Interviewer: The binder covers a patch of strands and loops on elongation factor 1-beta from Methanomassiliicoccales, where hydrophobic side chains lie beside acidic and polar ones.

The target sequence is: MGTVAATYSLMPEDTEFDFQALIAQLPSLVPANVKVAKAEIKPLAFGLKKLETAFVMEDAPGLVDKLEEALRAVPGIQNVETEQVSLL

The starting minibinder, of 89 residues, is: GNPLPLPDSPEKDKDGYIVAEGAFFDKKRGRFFPAIVRGKAEEIRRLAEKEYERAIKELRKVKNSEKIIRLIELRFRAFLKYLEELENQ

Backbone model:
Amino acid sequence: MGTVAATYSLMPEDTEFDFQALIAQLPSLVPANVKVAKAEIKPLAFGLKKLETAFVMEDAPGLVDKLEEALRAVPGIQNVETEQVSLL
Amino acid sequence: GNPLPLPDSPEKDKDGYIVAEGAFFDKKRGRFFPAIVRGKAEEIRRLAEKEYERAIKELRKVKNSEKIIRLIELRFRAFLKYLEELENQ
């Protein structure tokens, strides 16, 4: 079994979204066999920020889908863009 | 967090200049630098227009970016309106 690395950009509904709180929740938010490798707040424009995230997990059926479902379910996040999913 | 490129409510300082906080991305170094820009309203308007054009150009490369592009457009329009209000004080 290989190792999967997945990178996403999480974009908020407005400028008031508390990304620090989301970062703190990520370990409990993601599926059990997914590790948070990176979470960085980046500016977009005009007061709007995004979160760049990276996760590492085993290459297991449906695990990436579960992760993406969890990310899309975060209240206040309007867009989850897959930047890269790679077998390591 | 860190200041963002021309994101927030600009303010007029005691000398009548418009001050806006933001972050400037340095592509050569691959990192953001905090920046405070200060100038006359027309200069700040041009910087905001350039920042808007840059943001839209980058986001056109992102799939399913229509909602975020719309949000940035609304923020840009609000920034310009507020800048106009400061000019009229």

How do they meet?

Designer: Two binder helices surround target F46 and reach M11, L44 and L48, while the loop between them meets target N79 and E81. Every structure and outcome here is computed rather than measured.

Interviewer: The first binder mutation is I68V, in helix 2, where isoleucine rests against target M11, L44 and L48. What happens?

Designer: It ranks worse, so the starting design remains the current lead. No reliable pose emerges; perhaps valine is too short to span that hydrophobic patch.

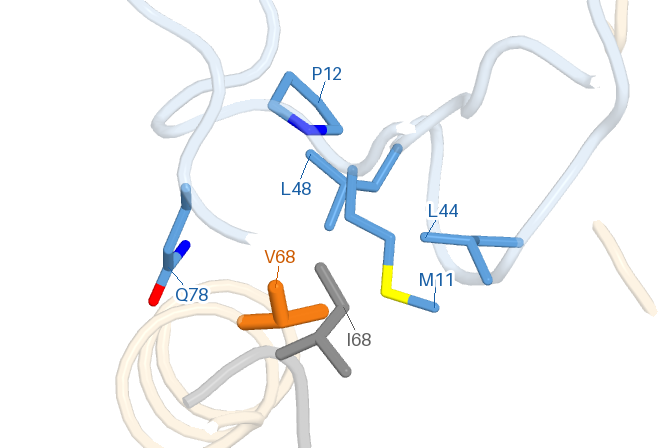
I68V is shown with target M11, L44 and L48, the old side chain gray, the new orange and the target's residues blue. In every panel, a dashed line is a polar contact in that particular model; the description keeps to bonds found in a majority of the models.

Interviewer: What about N64D with I72V? Loop residue N64 hydrogen-bonds through its backbone to target N79, and I72 in helix 2 contacts target A45, F46 and L48.

Designer: The pair ranks better and becomes the current lead. D64 keeps the bond, V72 retains only target A45, and binder R75 gains target L48. A smaller residue may let its neighbors settle, but neither mutation can be credited alone.

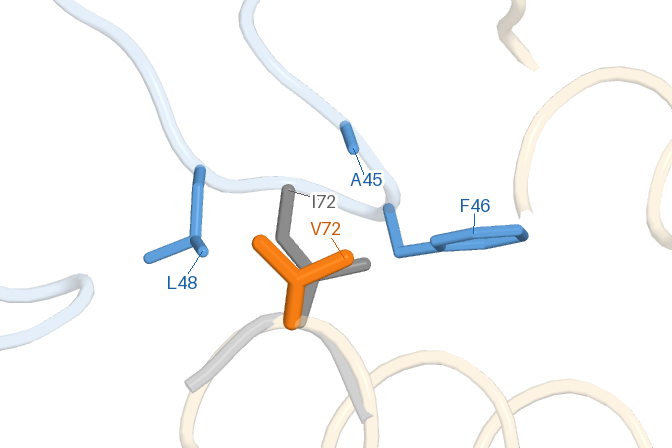
I72V appears with target A45, F46 and L48.

Interviewer: And K67E, where the helix 2 lysine grazes target Q78?

Designer: The ranking hardly moves, and K67 stays. Glutamate also just grazes Q78, while binder V72 picks up target F46. Charge seems unimportant at this edge.

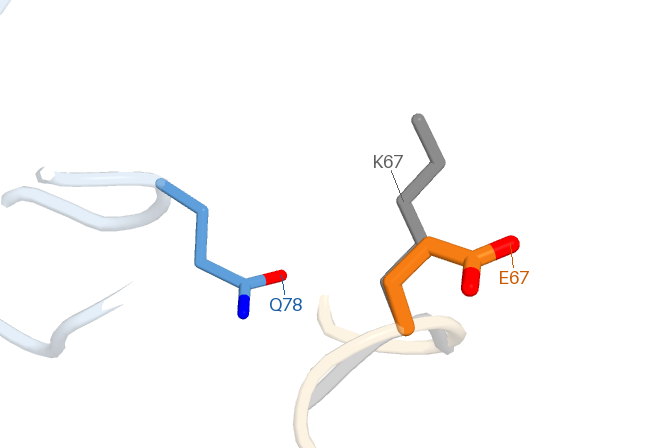
K67E is shown beside target Q78.

Interviewer: F76K replaces a helix 2 ring lying against target F46. How does it fare?

Designer: Far worse, so it is dropped. There is no dependable pose, suggesting that this version of the binder relies on that ring's packing.

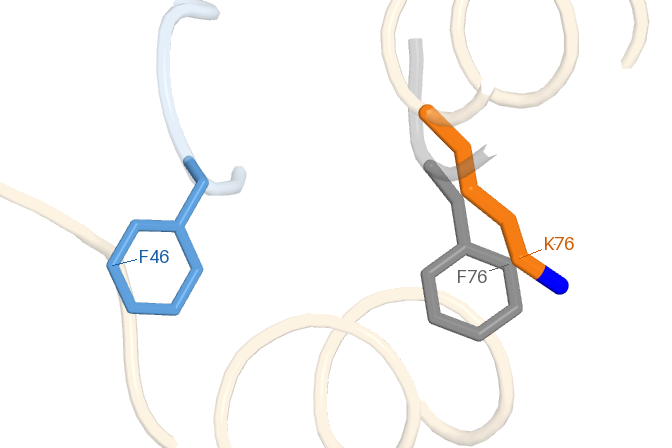
F76K appears with target F46.

Interviewer: What does G22S do, in a loop without steady target contact?

Designer: It ranks about level and is not kept. Serine makes no lasting contact either, which probably explains the indifference.

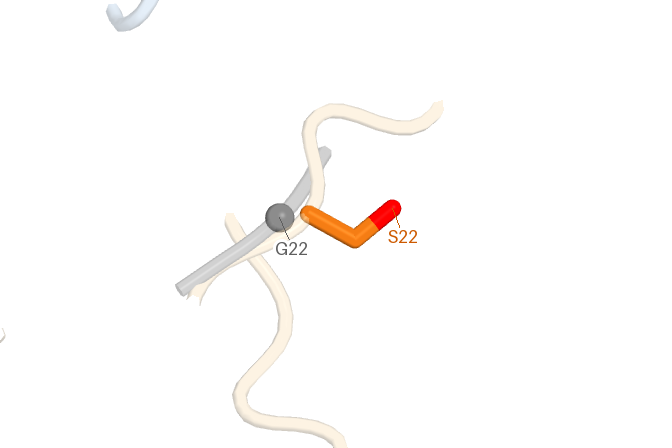
G22S is shown with no target residue close enough to draw.

Interviewer: How about L59P, where the helix 1 leucine leans on target M11?

Designer: That trial ranks far worse, with no trustworthy pose. Proline lacks the backbone amide hydrogen a helix uses, so it may distort the helix as well as remove packing.

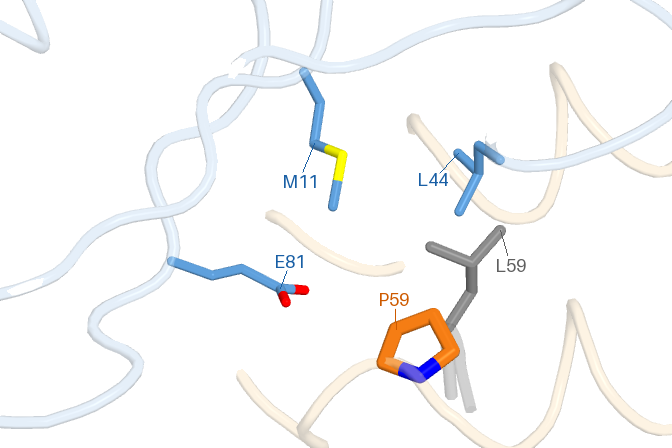
L59P appears with target M11, L44 and E81.

Interviewer: And A23P, in strand 3, where alanine has no consistent target contact?

Designer: The ranking is essentially unchanged, and alanine stays. Proline meets target P43 and A45, and binder D8 reaches target G47, but these extra contacts bring no evident benefit.

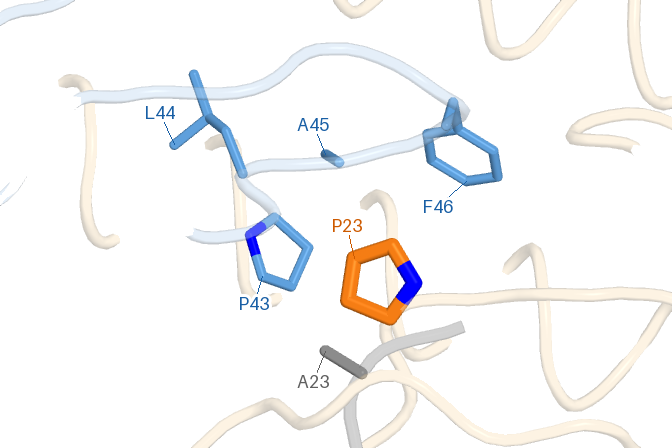
A23P is shown with target P43 and A45.

Interviewer: Next come K63T, I68L and F76L. The backbone of loop residue K63 bonds to target N79. I68 contacts target M11, L44 and Q78, with a backbone bond to Q78, and F76 meets target F46.

Designer: Together they rank far worse and give no credible pose. Leucine is hydrophobic too, so shape may matter at 68 or 76, though the three effects cannot be separated.

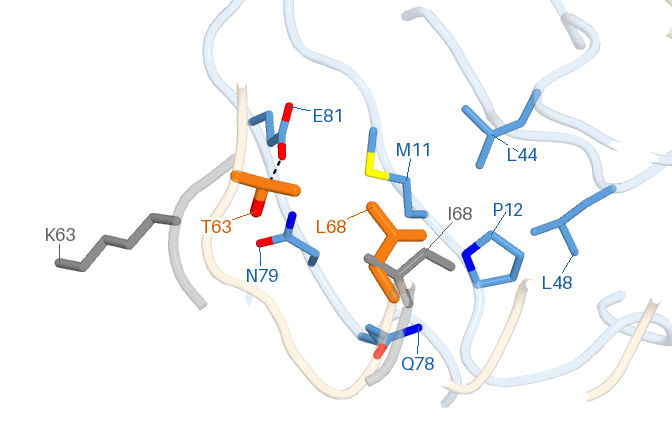
I68L and K63T appear with target M11, L44, Q78 and N79.

Interviewer: What about R29E in a loop, I56V in helix 1 and L74K in helix 2? None of these positions steadily touches the target.

Designer: The set ranks better, and all three join the current lead. They still make no steady contact, so the contacts do not explain the gain.

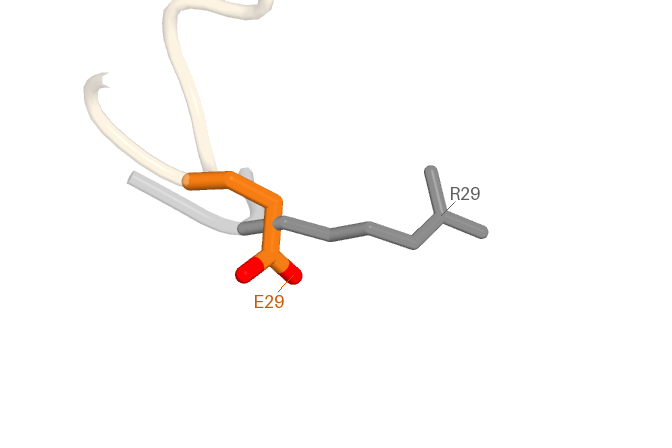
R29E is shown with the old binder laid onto the new pose and no target residue near enough to draw.

Interviewer: And loop mutations P5A and S9E, with K57E in helix 1, again at positions without steady contact?

Designer: This ranks better and is carried forward. A5 brushes target P43 and L44, binder F32 gains target P43, and neither glutamate engages. Losing proline might let the loop settle, but no trial isolates it.

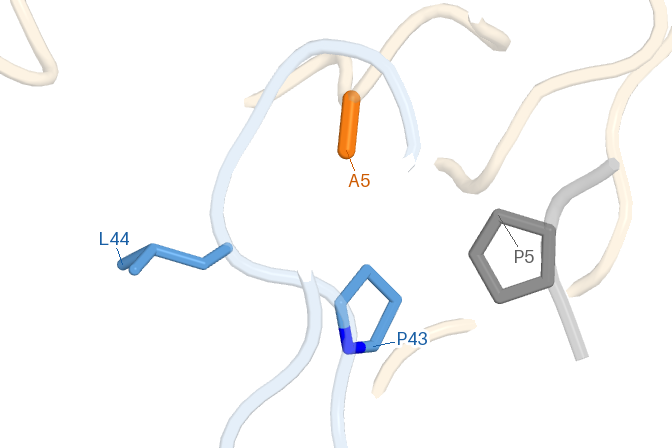
P5A appears with target P43 and L44, the old binder laid onto the new pose.

Interviewer: How do D64S and I68S fare? D64 bonds through its backbone to target N79, while I68 sits against target M11, L44 and Q78.

Designer: They rank far worse, leaving the pose uncertain. Small, polar serine probably cannot cover the patch under 68, consistent with I68V, although D64S may contribute.

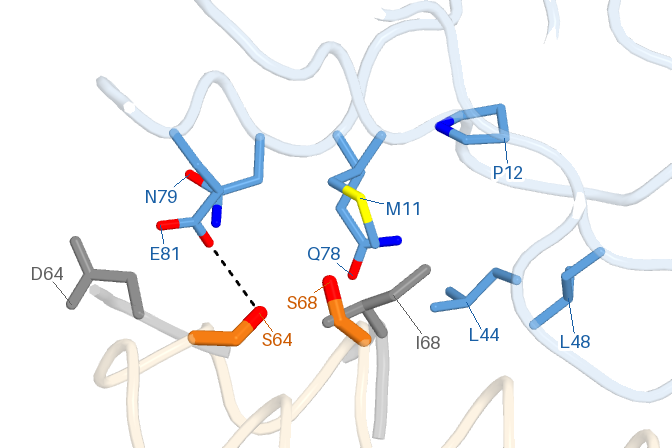
I68S and D64S are shown with target M11, L44, Q78 and N79.

Interviewer: What of A23Y, E51Y and F76T? A23 now touches target P43, while E51 in helix 1 and F76 both flank target F46.

Designer: The result is a far worse ranking, without a reliable pose. The tyrosines may crowd the interface, or threonine may offer F46 too little surface.

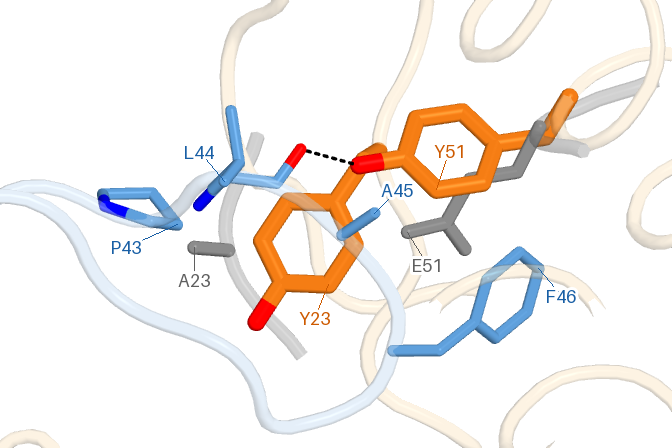
E51Y and A23Y appear with target P43, A45 and F46.

Interviewer: And A23S with S65T? A23 rests on target P43, and S65 in helix 2 skims target N79.

Designer: This pair ranks far worse. Both contacts persist, though binder V62 loses target N79. That small change does not readily explain so large a drop.

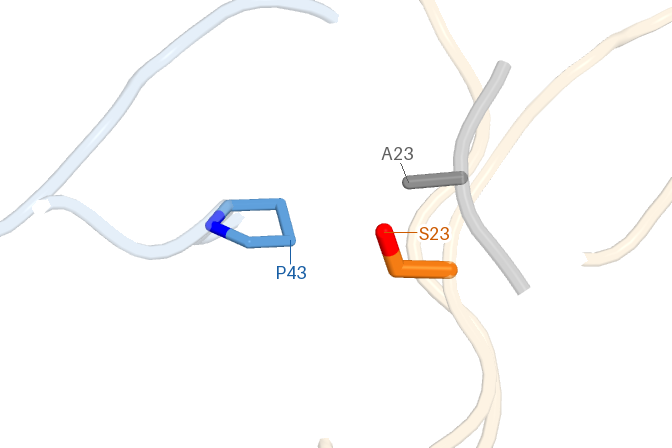
A23S is shown beside target P43.

Interviewer: Consider L6F, V62G and L71F. Loop residue L6 touches target F46 and bonds backbone to backbone with F46 and G47. V62, between the helices, contacts target M11, N79 and E81, and L71 in helix 2 meets target D14 and L48.

Designer: The design ranks far worse, and its pose shifts. F6 touches target F46 without the backbone bonds, G62 only grazes target Q78 and N79, and F71 moves to target T15. Binder L59 trades target M11 for L48, I68 gains target E13 and D14, and binder A48 and K63 lose their contacts. The altered side-chain sizes plausibly reseat the helices.

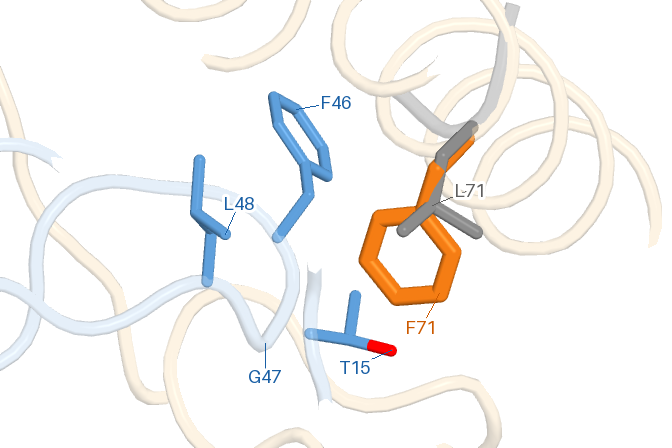
L71F appears with target T15, F46 and L48, the old binder laid onto the new pose.

Interviewer: What about Y52F, L71A and F76I? Y52 in helix 1 and F76 border target F46, and L71 lies on target D14 and L48.

Designer: They rank far worse, and no convincing pose forms. Each side chain shrinks, possibly loosening the packing around target F46 and L48.

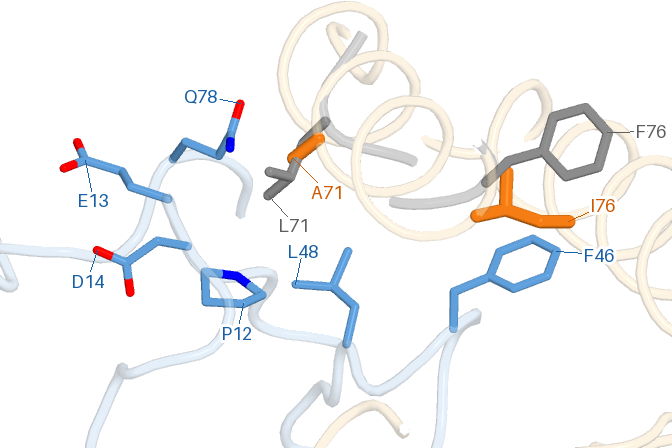
L71A and F76I are shown with target D14, F46 and L48, the variant laid onto the earlier pose.

Interviewer: And L71M with R75Y? L71 contacts target D14 and L48. R75, a helical turn along, touches target T15 and F46 and hydrogen-bonds to the F46 backbone.

Designer: That combination ranks far worse. M71 meets target E13 and D14, Y75 keeps only target T15, and binder F32 loses target P43. Withdrawal from target F46 and L48 is a likely cause.

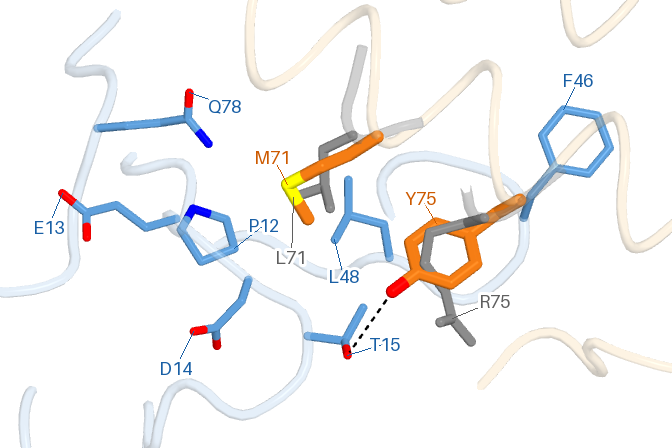
L71M and R75Y appear with target E13, D14, T15, F46 and L48.

Interviewer: L71V and R75P alter those same contacts, alongside K61G, where a helix 1 lysine brushes target E81. What follows?

Designer: A far worse ranking, with no settled pose. Proline and glycine both tend to destabilize helices, which may compound the loss of side-chain contacts.

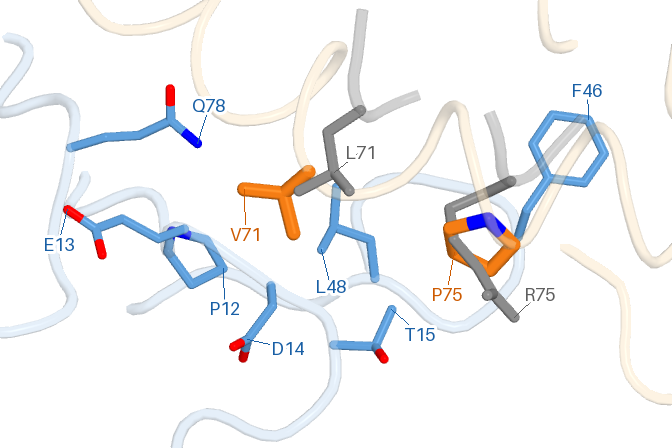
L71V and R75P are shown with target D14, T15, F46 and L48, the variant laid onto the earlier pose.

Interviewer: How does F76K fare in the current lead, where F76 lies against target F46?

Designer: It ranks better and is kept, despite ranking far worse earlier. K76 contacts F46, presumably through the hydrocarbon part of its side chain. The mutations adopted in between may make the ring dispensable, though the contacts do not show why lysine is preferred.

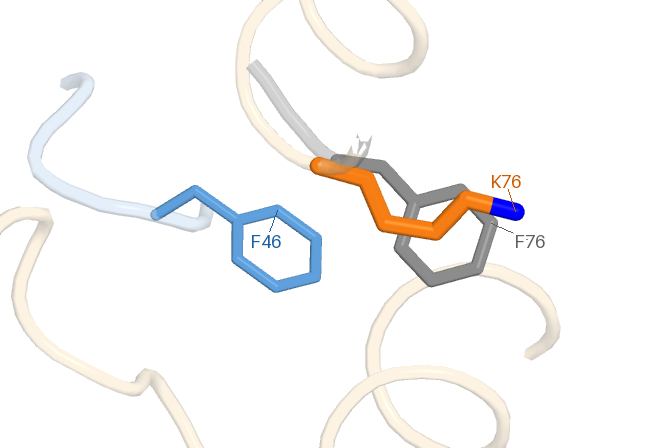
F76K is shown against target F46.

Interviewer: And R31E, in strand 4, where arginine has no steady target contact?

Designer: It ranks worse, so arginine stays. Glutamate makes no steady contact either, leaving the drop unexplained by the interface.

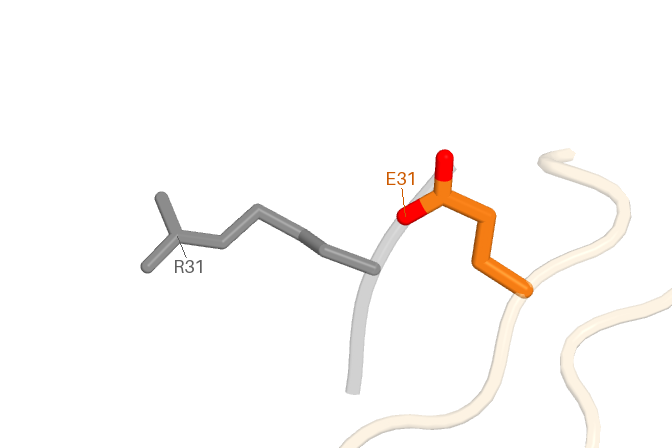
R31E appears with the old binder laid onto the new pose and no target residue near enough to draw.

Interviewer: Which design is best overall?

Designer: The one carrying P5A, S9E, R29E, I56V, K57E, N64D, I72V, L74K and F76K. It ranks far better than the start, with a confidently predicted interface.

Its sequence is: GNPLALPDEPEKDKDGYIVAEGAFFDKKEGRFFPAIVRGKAEEIRRLAEKEYERAVEELRKVKDSEKIIRLVEKRKRAFLKYLEELENQ

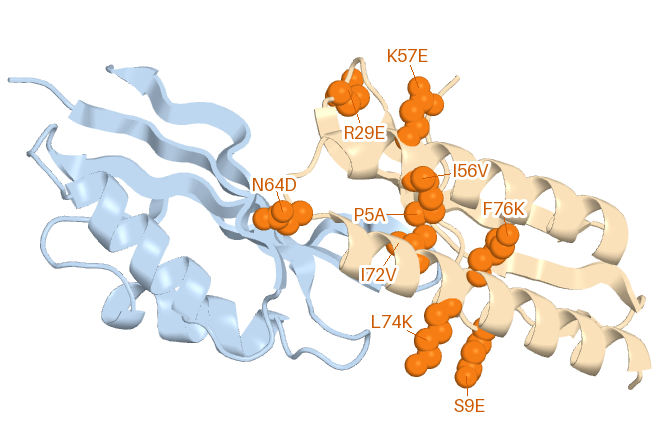
The final complex shows the target in pale blue and the binder in pale orange, with side chains changed from the start as orange spheres.

Interviewer: What does this target want from a binder?

Designer: The predictions favor enclosing target F46 with binder A48, E51, Y52, V72, R75, K76 and F79, a mix of small hydrophobic residues, rings and long charged side chains. Over target M11, L44 and L48, they favor aliphatic residues: binder L59, V62, I68 and L71. Backbone hydrogen bonds secure the edges, from binder L6 to target F46 and G47, and from binder K63 and D64 to target N79.

They disfavor proline in the contacting helices and a smaller residue at 68. Replacing binder L71 or R75 also looks risky, though that evidence comes only from combined mutations. At 76, the predicted preference for phenylalanine or lysine depends on the rest of the binder, including positions with little or no target contact.